# Fitting a minibinder to a phosphohistidine phosphatase

The site on this phosphohistidine phosphatase from Planctomycetota posed a problem of mixed chemistry. A helical surface rich in alanine, threonine and proline lay among acidic side chains, so a binder had to cover nonpolar ground while accommodating the charges at its edges. All complexes described here were modelled, and every binding outcome is a prediction drawn from them rather than a measurement.

Target sequence: MRLLLFRHGIAEPGTTNQPDDLRPLTPLGLTRSALAAQGLSRFIDRPQAILTSSKTRAAQTAAFIGDTFDLAPEFCDPLTNGPTKKIIKFLQARPENDILIVGHEPYLSELISILCFPKARSNAVELKKASCALIEAPIRKNEPALPSTSGILHWILPPRALRQLAGET

Starting 72-residue minibinder: MSEDEEDEVRELFGGGWIRKVIRLRREGRRERALKRLRFLLRVLERLGERAAEYVSPEIRRELEEILRELGR

Predicted complex (target, then binder):
């Protein structure tokens, strides 16, 4: 399975009057997430599906990616709160072999570690906000057992690199 | 670009979402239009009163009418 892991953009800080899951992207986060999505589309082929956490900041980020790739994102509850093995089970149940996911740390880094680096710490790979990683994930459809750890991390593109691909100077 | 066009572009997080829904509906691509529309309205719901910063109340009502039409 080709798996793209996209961390949501820059969000407003927590306040006492705003539930954490409702915190939206900042104005800078909106601009940079739109550019990052555009830059990504100039670098990769269109995925078959986009899955997103239901948290506002992730869904807004996925909206830019969906607009750019002409795909309607779908909500994926395990991307919201984990645990990481539920994300794997959700992906195993999908018909697509090429999926982009929009989510949060620590789950995205944990997912890369579990699938690609079985002996590394779960935080050995880190994704910045509005960055994207590409892995070859050894995820098989309708497989009851958890996948092997023979995945390959192809690349991580930091947020500035994605924006430069969109033409930001 | 007119102010109305700029506002429309900003309302859907990088522009064109509303235009794509309208185009898909006009082309008879009902299920694709519904998928986009359901996702957009869910995001606006999560924004609560902040949704007006992204989509005018008038346009949101139009999107909701399109949802009811296509969902019949």
């Amino acid at each position: 399975m080709r798996l793209l892991l996209f961390r949501h953009g820059i969000a407003e800080p927590g306040t006492t009057n705003q539930p954490d899951d409702l915190r939206p992207l900042t104005p800078l986060g909106l601009t940079r997430s739109a550019l990052a999505a555009q830059g990504l589309s100039r670098f990769i082929d269109r995925p078959q599906a986009i899955l997103t956490s239901s948290k506002t900041r992730a869904a807004q980020t996925a909206a830019f990616i969906g607009d750019t790739f002409d795909l309607a994102p779908e909500f994926c509850d395990p991307l919201t709160n984990g645990p990481t093995k539920k994300i794997i089970k959700f992906l195993q149940a999908r018909p697509e072999n090429d999926i982009l996911i929009v989510g949060h740390e620590p789950y995205l880094s944990e997912l890369i570690s579990i699938l690609c680096f079985p002996k590394a710490r779960s935080n050995a790979v880190e994704l910045k906000k509005a960055s994207c990683a590409l892995i070859e994930a050894p995820i098989r459809k309708n497989e009851p057992a958890l996948p092997s750890t023979s995945g390959i991390l192809h690349w991580i593109l930091p947020p500035r690199a994605l924006r430069q691909l969109a033409g930001e100077t | 670009m007119s102010e109305d066009e700029e506002d429309e572009v900003r309302e859907l997080f990088g522009g064109g979402w509303i235009r794509k829904v309208i185009r898909l509906r006009r082309e008879g691509r009902r299920e694709r239009a519904l998928k986009r529309l359901r996702f957009l309205l869910r995001v606006l719901e999560r924004l609560g009163e902040r949704a007006a910063e992204y989509v005018s109340p008038e346009i949101r009502r139009e999107l909701e009418e399109i949802l009811r039409e296509l969902g019949r």

Each mutant was built on the best design so far and compared with it, and its changes were kept only where stated. Changes always refer to binder residues.

## R36E/R50Y/Y54E

The predicted effect was strongly negative, and no reliable pose emerged. Binder R36 had formed a salt bridge with target D70, R50 another with target E12, and Y54 had touched target L30 and hydrogen-bonded to Q60. Glutamate at 36 would face a like charge, a plausible liability, though the changes were not tested separately.

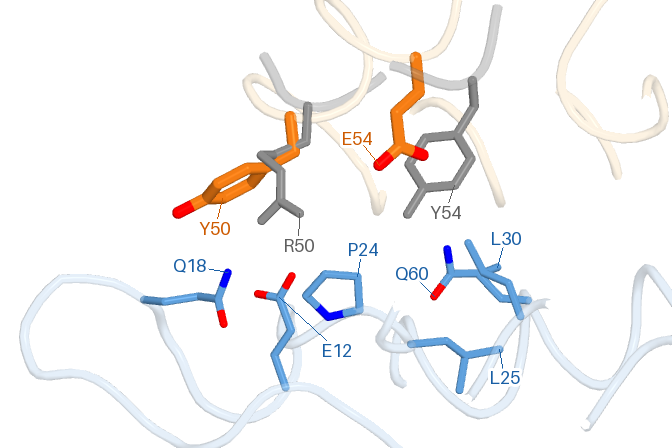
R50Y and Y54E overlaid on the earlier pose near target E12, L30 and Q60, with old side chains gray, new ones orange and target residues blue. The close-ups each come from a single predicted structure, whose polar contacts are dashed; the text counts only contacts that most of the models share.

## F13M/G14A/W17F/R46Y

This mutant came out far behind in the prediction and could not be placed with confidence. In helix 1, F13 and W17 had covered target A63, with W17 also hydrogen-bonding to its backbone, which phenylalanine's side chain cannot do. G14 had been peripheral, while binder R46 had paired with target D21. Which change mattered remained unclear.

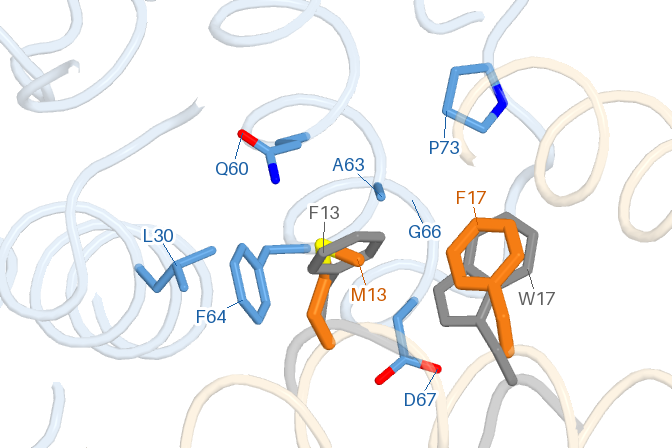
W17F and F13M near target A63, F64, G66, D67 and P73.

## W17R/R32K/R50A

The modelled interface improved greatly, and this became the best design so far. R17 gave up tryptophan's backbone hydrogen bond but lay along target A63 and F64 and formed a salt bridge with D67. K32, still near the like charge of target R46, gained a salt bridge and backbone hydrogen bond with D70. A50 lost the pairing with target E12. Elsewhere, binder E6 and V9 reached target P27, and V9 touched L30 as Y54 left it. Better matching of the acidic patch may explain the gain.

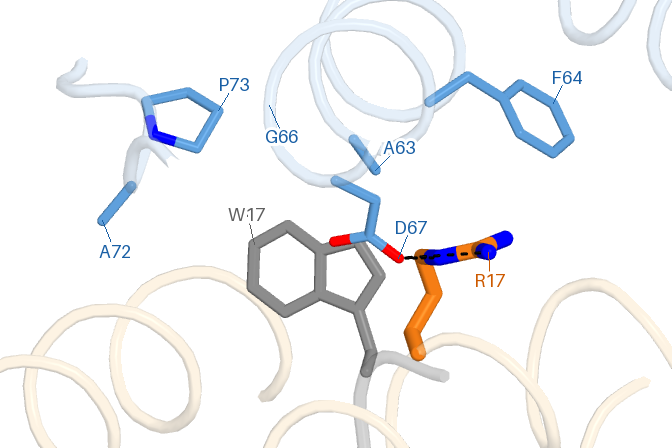
W17R beside target A63, F64 and D67.

## D4E/G14M/R42E/R46L

These changes were computed to be favorable and were all carried forward. In helix 2, L46 traded arginine's hydrogen bonds to the target D21 and S54 backbone for contact with S54, T56 and F75, plus a hydrogen bond from its own backbone to T56. Leucine plausibly suited this partly nonpolar spot. E42 touched target F75 as arginine had, E4 and M14 made no lasting contact, and binder Y54 hydrogen-bonded to target Q60.

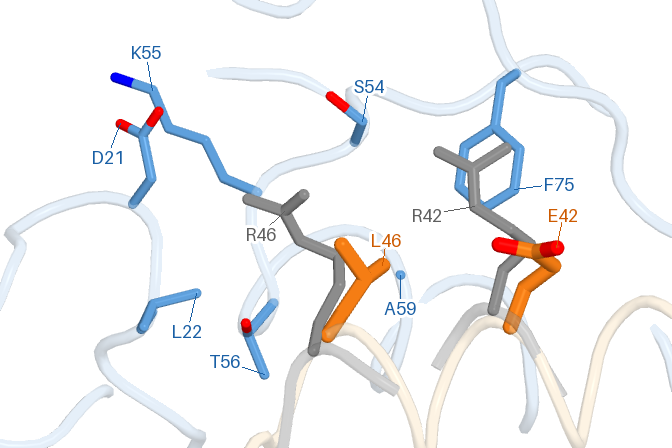
R46L and R42E near target S54, T56 and F75.

## E6D/V9F/R17N/K20Y

The combination was predicted to be very damaging, leaving the binder's position uncertain. R17 and K20 had supplied salt bridges to target D67 and D70, which neutral asparagine and tyrosine cannot form. Shortening E6 and enlarging V9 may also have spoiled the fit around target P27 and L30.

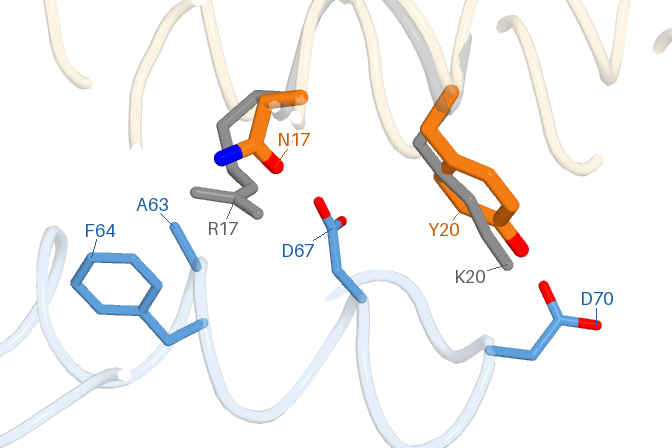
R17N and K20Y overlaid on the earlier pose near target D67 and D70.

## S2T/V43F/I59V

The mutant came out behind in the prediction. Valine 43 had rested on target A59, and phenylalanine extended to T56 and Q60 too. However, binder E6 and V9 lost their hold on the target's P27/L30 patch, while M1 reached P27. Positions 2 and 59 stayed off the interface, so the larger ring may have displaced helix 1.

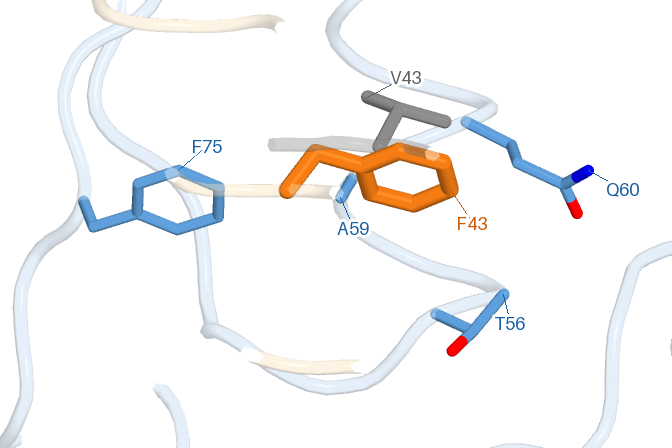
V43F against target T56, A59 and Q60.

## K20E/R29H/R36S/F39W

The modelled interface deteriorated sharply, and the binder adopted a different pose. K20, R29 and R36 had all formed salt bridges with target D70, and none of their replacements did. F39 had nestled among target T52, A59, A63, P73 and F75, whereas W39 met F43, I44, L134, H154 and W155, and S36 hydrogen-bonded to H154. Lost charge pairing, added bulk or both could have dislodged it.

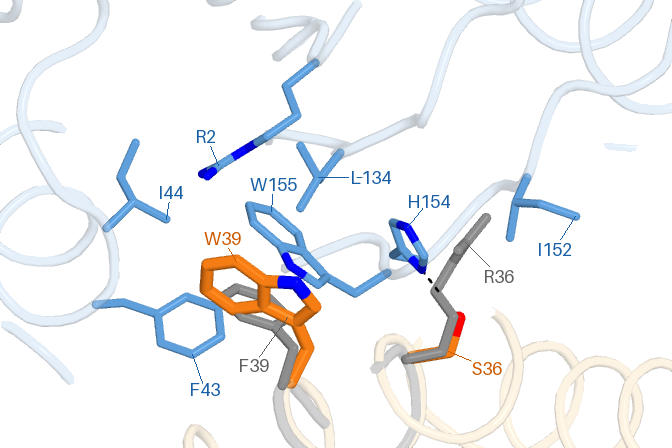
F39W and R36S, with the old binder overlaid on the new pose, near target F43, L134, H154 and W155.

## V9L/R17K/L46M/L47H

A large negative effect was predicted, with no dependable binding arrangement. V9L enlarged a side chain facing target P27 and L30, and R17K kept the charge beside D67 but lost the broad guanidinium group. L46M and L47H put a more flexible chain and a polar ring where leucines had met target T56. Shape, beyond charge alone, may have mattered.

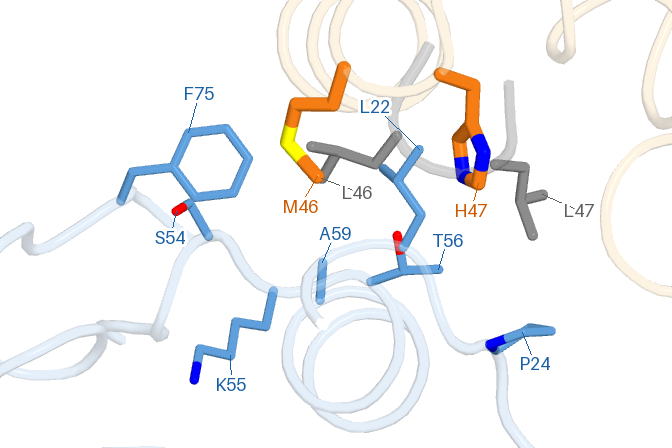
L46M and L47H near target S54, T56 and F75.

## E6K/D7I/V43F

This set was computed to be unfavorable. K6 touched target E12 in place of P27, and I7 made no stable contact. F43 again spanned target T56, A59 and Q60, and again helix 1 contacts shifted: V9 left target L30, R17 and K20 no longer lay against D67, and M1 met P27.

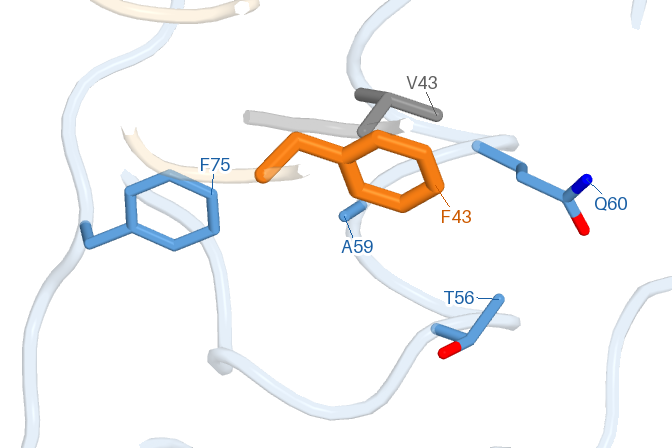
V43F beside target T56, A59 and Q60.

## E6K/F13W/L46F/Y54W

The prediction put this mutant far behind. F13 had fitted among target L30, Q60, A63 and F64, but W13 touched only T56 and Q60. F46 left target T56 and F75 for D21, L22 and K55, and W54 abandoned L30 and Q60 for P24. K6 lost P27, and binder R17 slipped from target F64. The larger rings seemed to push the binder out of register.

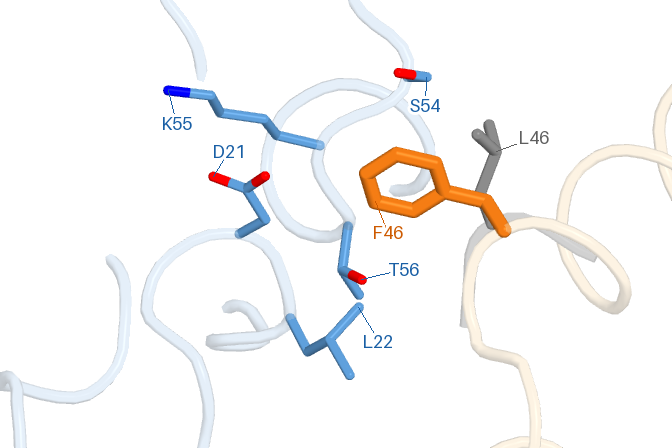
L46F, with the old binder overlaid on the new pose, near target D21, L22, S54 and K55.

## R23E/L24K/L34R

These changes were predicted to be highly damaging. Positions 23 and 34 had no persistent target contact before or after, and 24 only grazed target D70. Yet binder K20 lost its D70 salt bridge and R17 left target A63. Direct contacts did not explain this, though charging two leucine positions may have disturbed the binder's own packing.

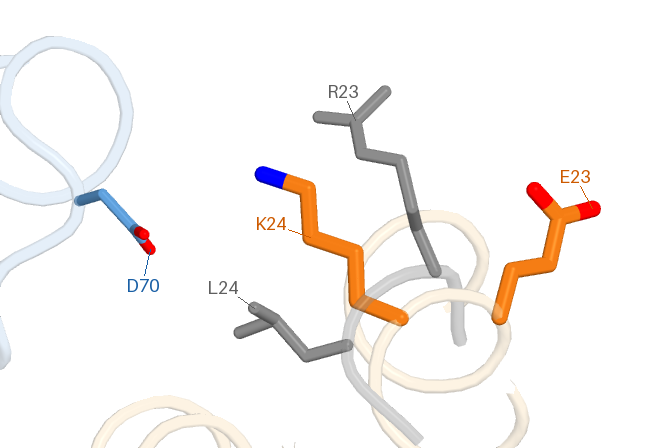
L24K and R23E near target D70.

## E6K/D7I/L24K

The computed effect was very unfavorable, and the model settled on no convincing complex. E6 had touched target P27, D7 had been off the interface, and L24 had merely brushed target D70. Such light contacts offered little explanation, although L24K recurred here, consistent with a structural role for that leucine.

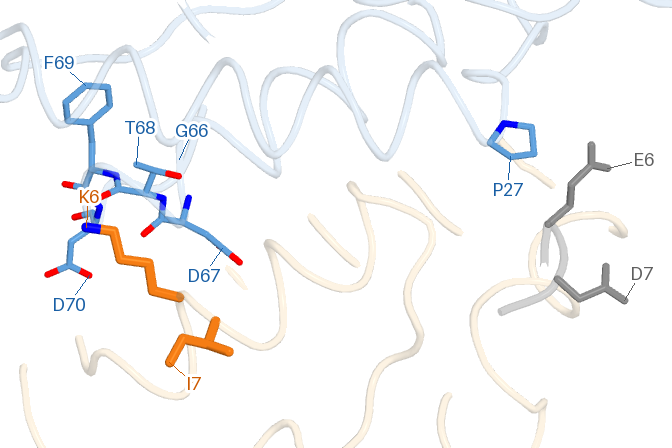
E6K and D7I overlaid on the earlier pose, with target P27, D67 and D70.

## K32E/K35Q/F39L

This mutant fell far behind in the prediction, without a trustworthy pose. K32E could have relieved repulsion from target R46, but it put an acid where lysine had paired with D70. K35 had only skimmed target A72. Leucine at 39 probably filled less of the surface between target A59, P73 and F75 than phenylalanine had.

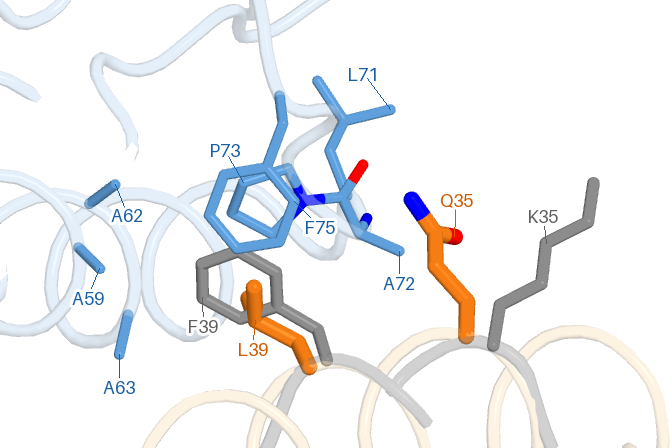
F39L and K35Q overlaid on the earlier pose near target A59, A72, P73 and F75.

## F13L/R17W/K20Q/L47F

The predicted effect was heavily negative, and the docking was unresolved. Restoring tryptophan at 17 and placing glutamine at 20 removed charges that had paired with target D67 and D70. F13L shrank the side chain between target L30 and F64, while L47F added bulk at T56. Any of these could have contributed.

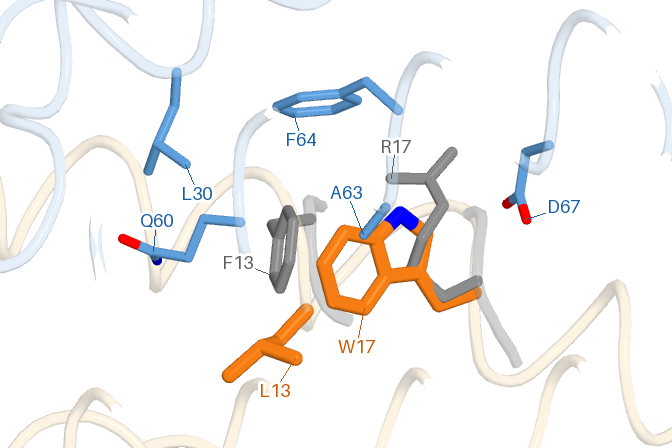
R17W and F13L overlaid on the earlier pose near target L30, A63, F64 and D67.

## K32V/R36L/F39M

The changes were computed to be severely unfavorable and yielded no well-defined complex. Binder R36 had bridged target D67 and D70 and hydrogen-bonded to the G66 and D70 backbone, with K32 also pairing with D70. Aliphatic side chains can do none of this, and methionine lacked the flat ring that F39 had set against target P73 and F75.

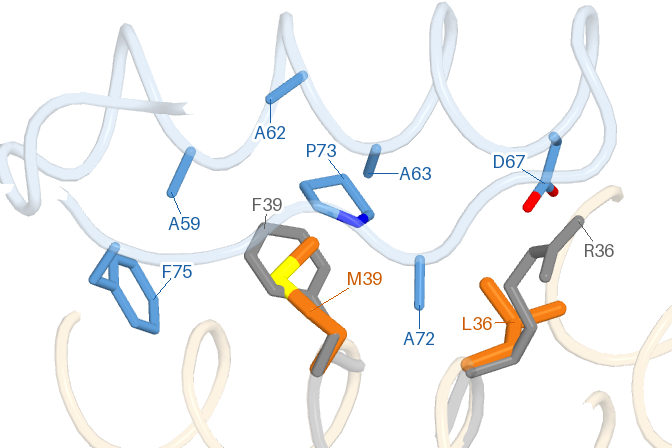
F39M and R36L overlaid on the earlier pose near target D67, P73 and F75.

## V43F/L63A/G71E

Here the modelled interface deteriorated substantially. F43 once more reached target T56, A59 and Q60, while binder V9 lost target P27 and K20 lost D67 and D70. Binder E6 approached the like charge of target E12. Positions 63 and 71 in helix 4 stayed clear of the target, though L63A may have weakened the binder's core.

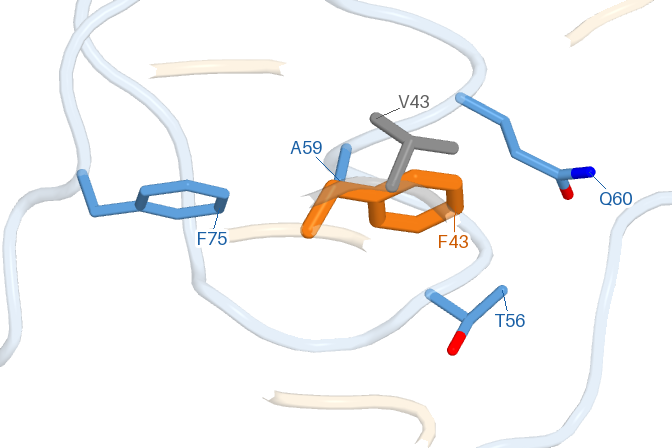
V43F near target T56, A59, Q60 and F75.

## The final design

The best design overall combined W17R/R32K/R50A with D4E/G14M/R42E/R46L. It came out far ahead of the start in the prediction, with a confidently modelled interface.

Final sequence: MSEEEEDEVRELFMGGRIRKVIRLRREGRREKALKRLRFLLEVLELLGEAAAEYVSPEIRRELEEILRELGR

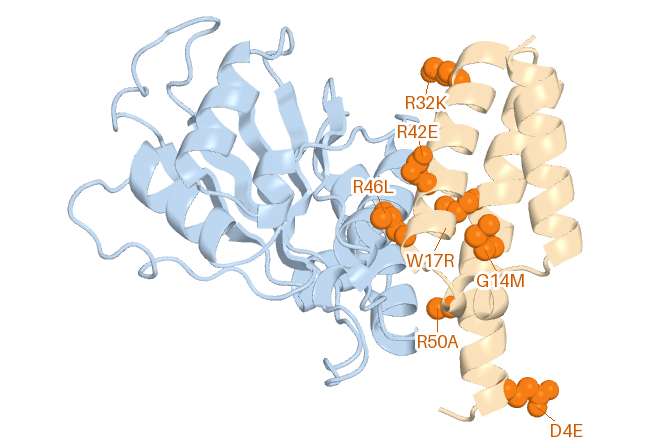
The final complex, with the target pale blue, the binder pale orange and side chains that differ from the start as orange spheres.

## What the target asks of a binder

Because changes always came in groups, these preferences are inferences. The predictions favor basic side chains around target D67 and D70, supplied by binder R17, K20, R29, K32 and R36. They favor phenylalanine at binder 13, among target L30, Q60, A63 and F64, and at 39, between A59, P73 and F75. Moderate aliphatic side chains suit the neighboring surface: binder V9 at target P27 and L30, V43 at A59, and L46 and L47 at T56. Binder Y54 adds a hydrogen bond to target Q60, whereas salt bridges to target E12 and D21 appeared dispensable.

The predictions argue against neutralizing or reversing the basic cluster, resizing the two phenylalanines, or charging binder L24 and L34. They also disfavor aromatic rings at binder 43 and 46. Phenylalanine at 43 consistently touched more of the target, but always alongside lost helix 1 contacts and a poorer predicted interface.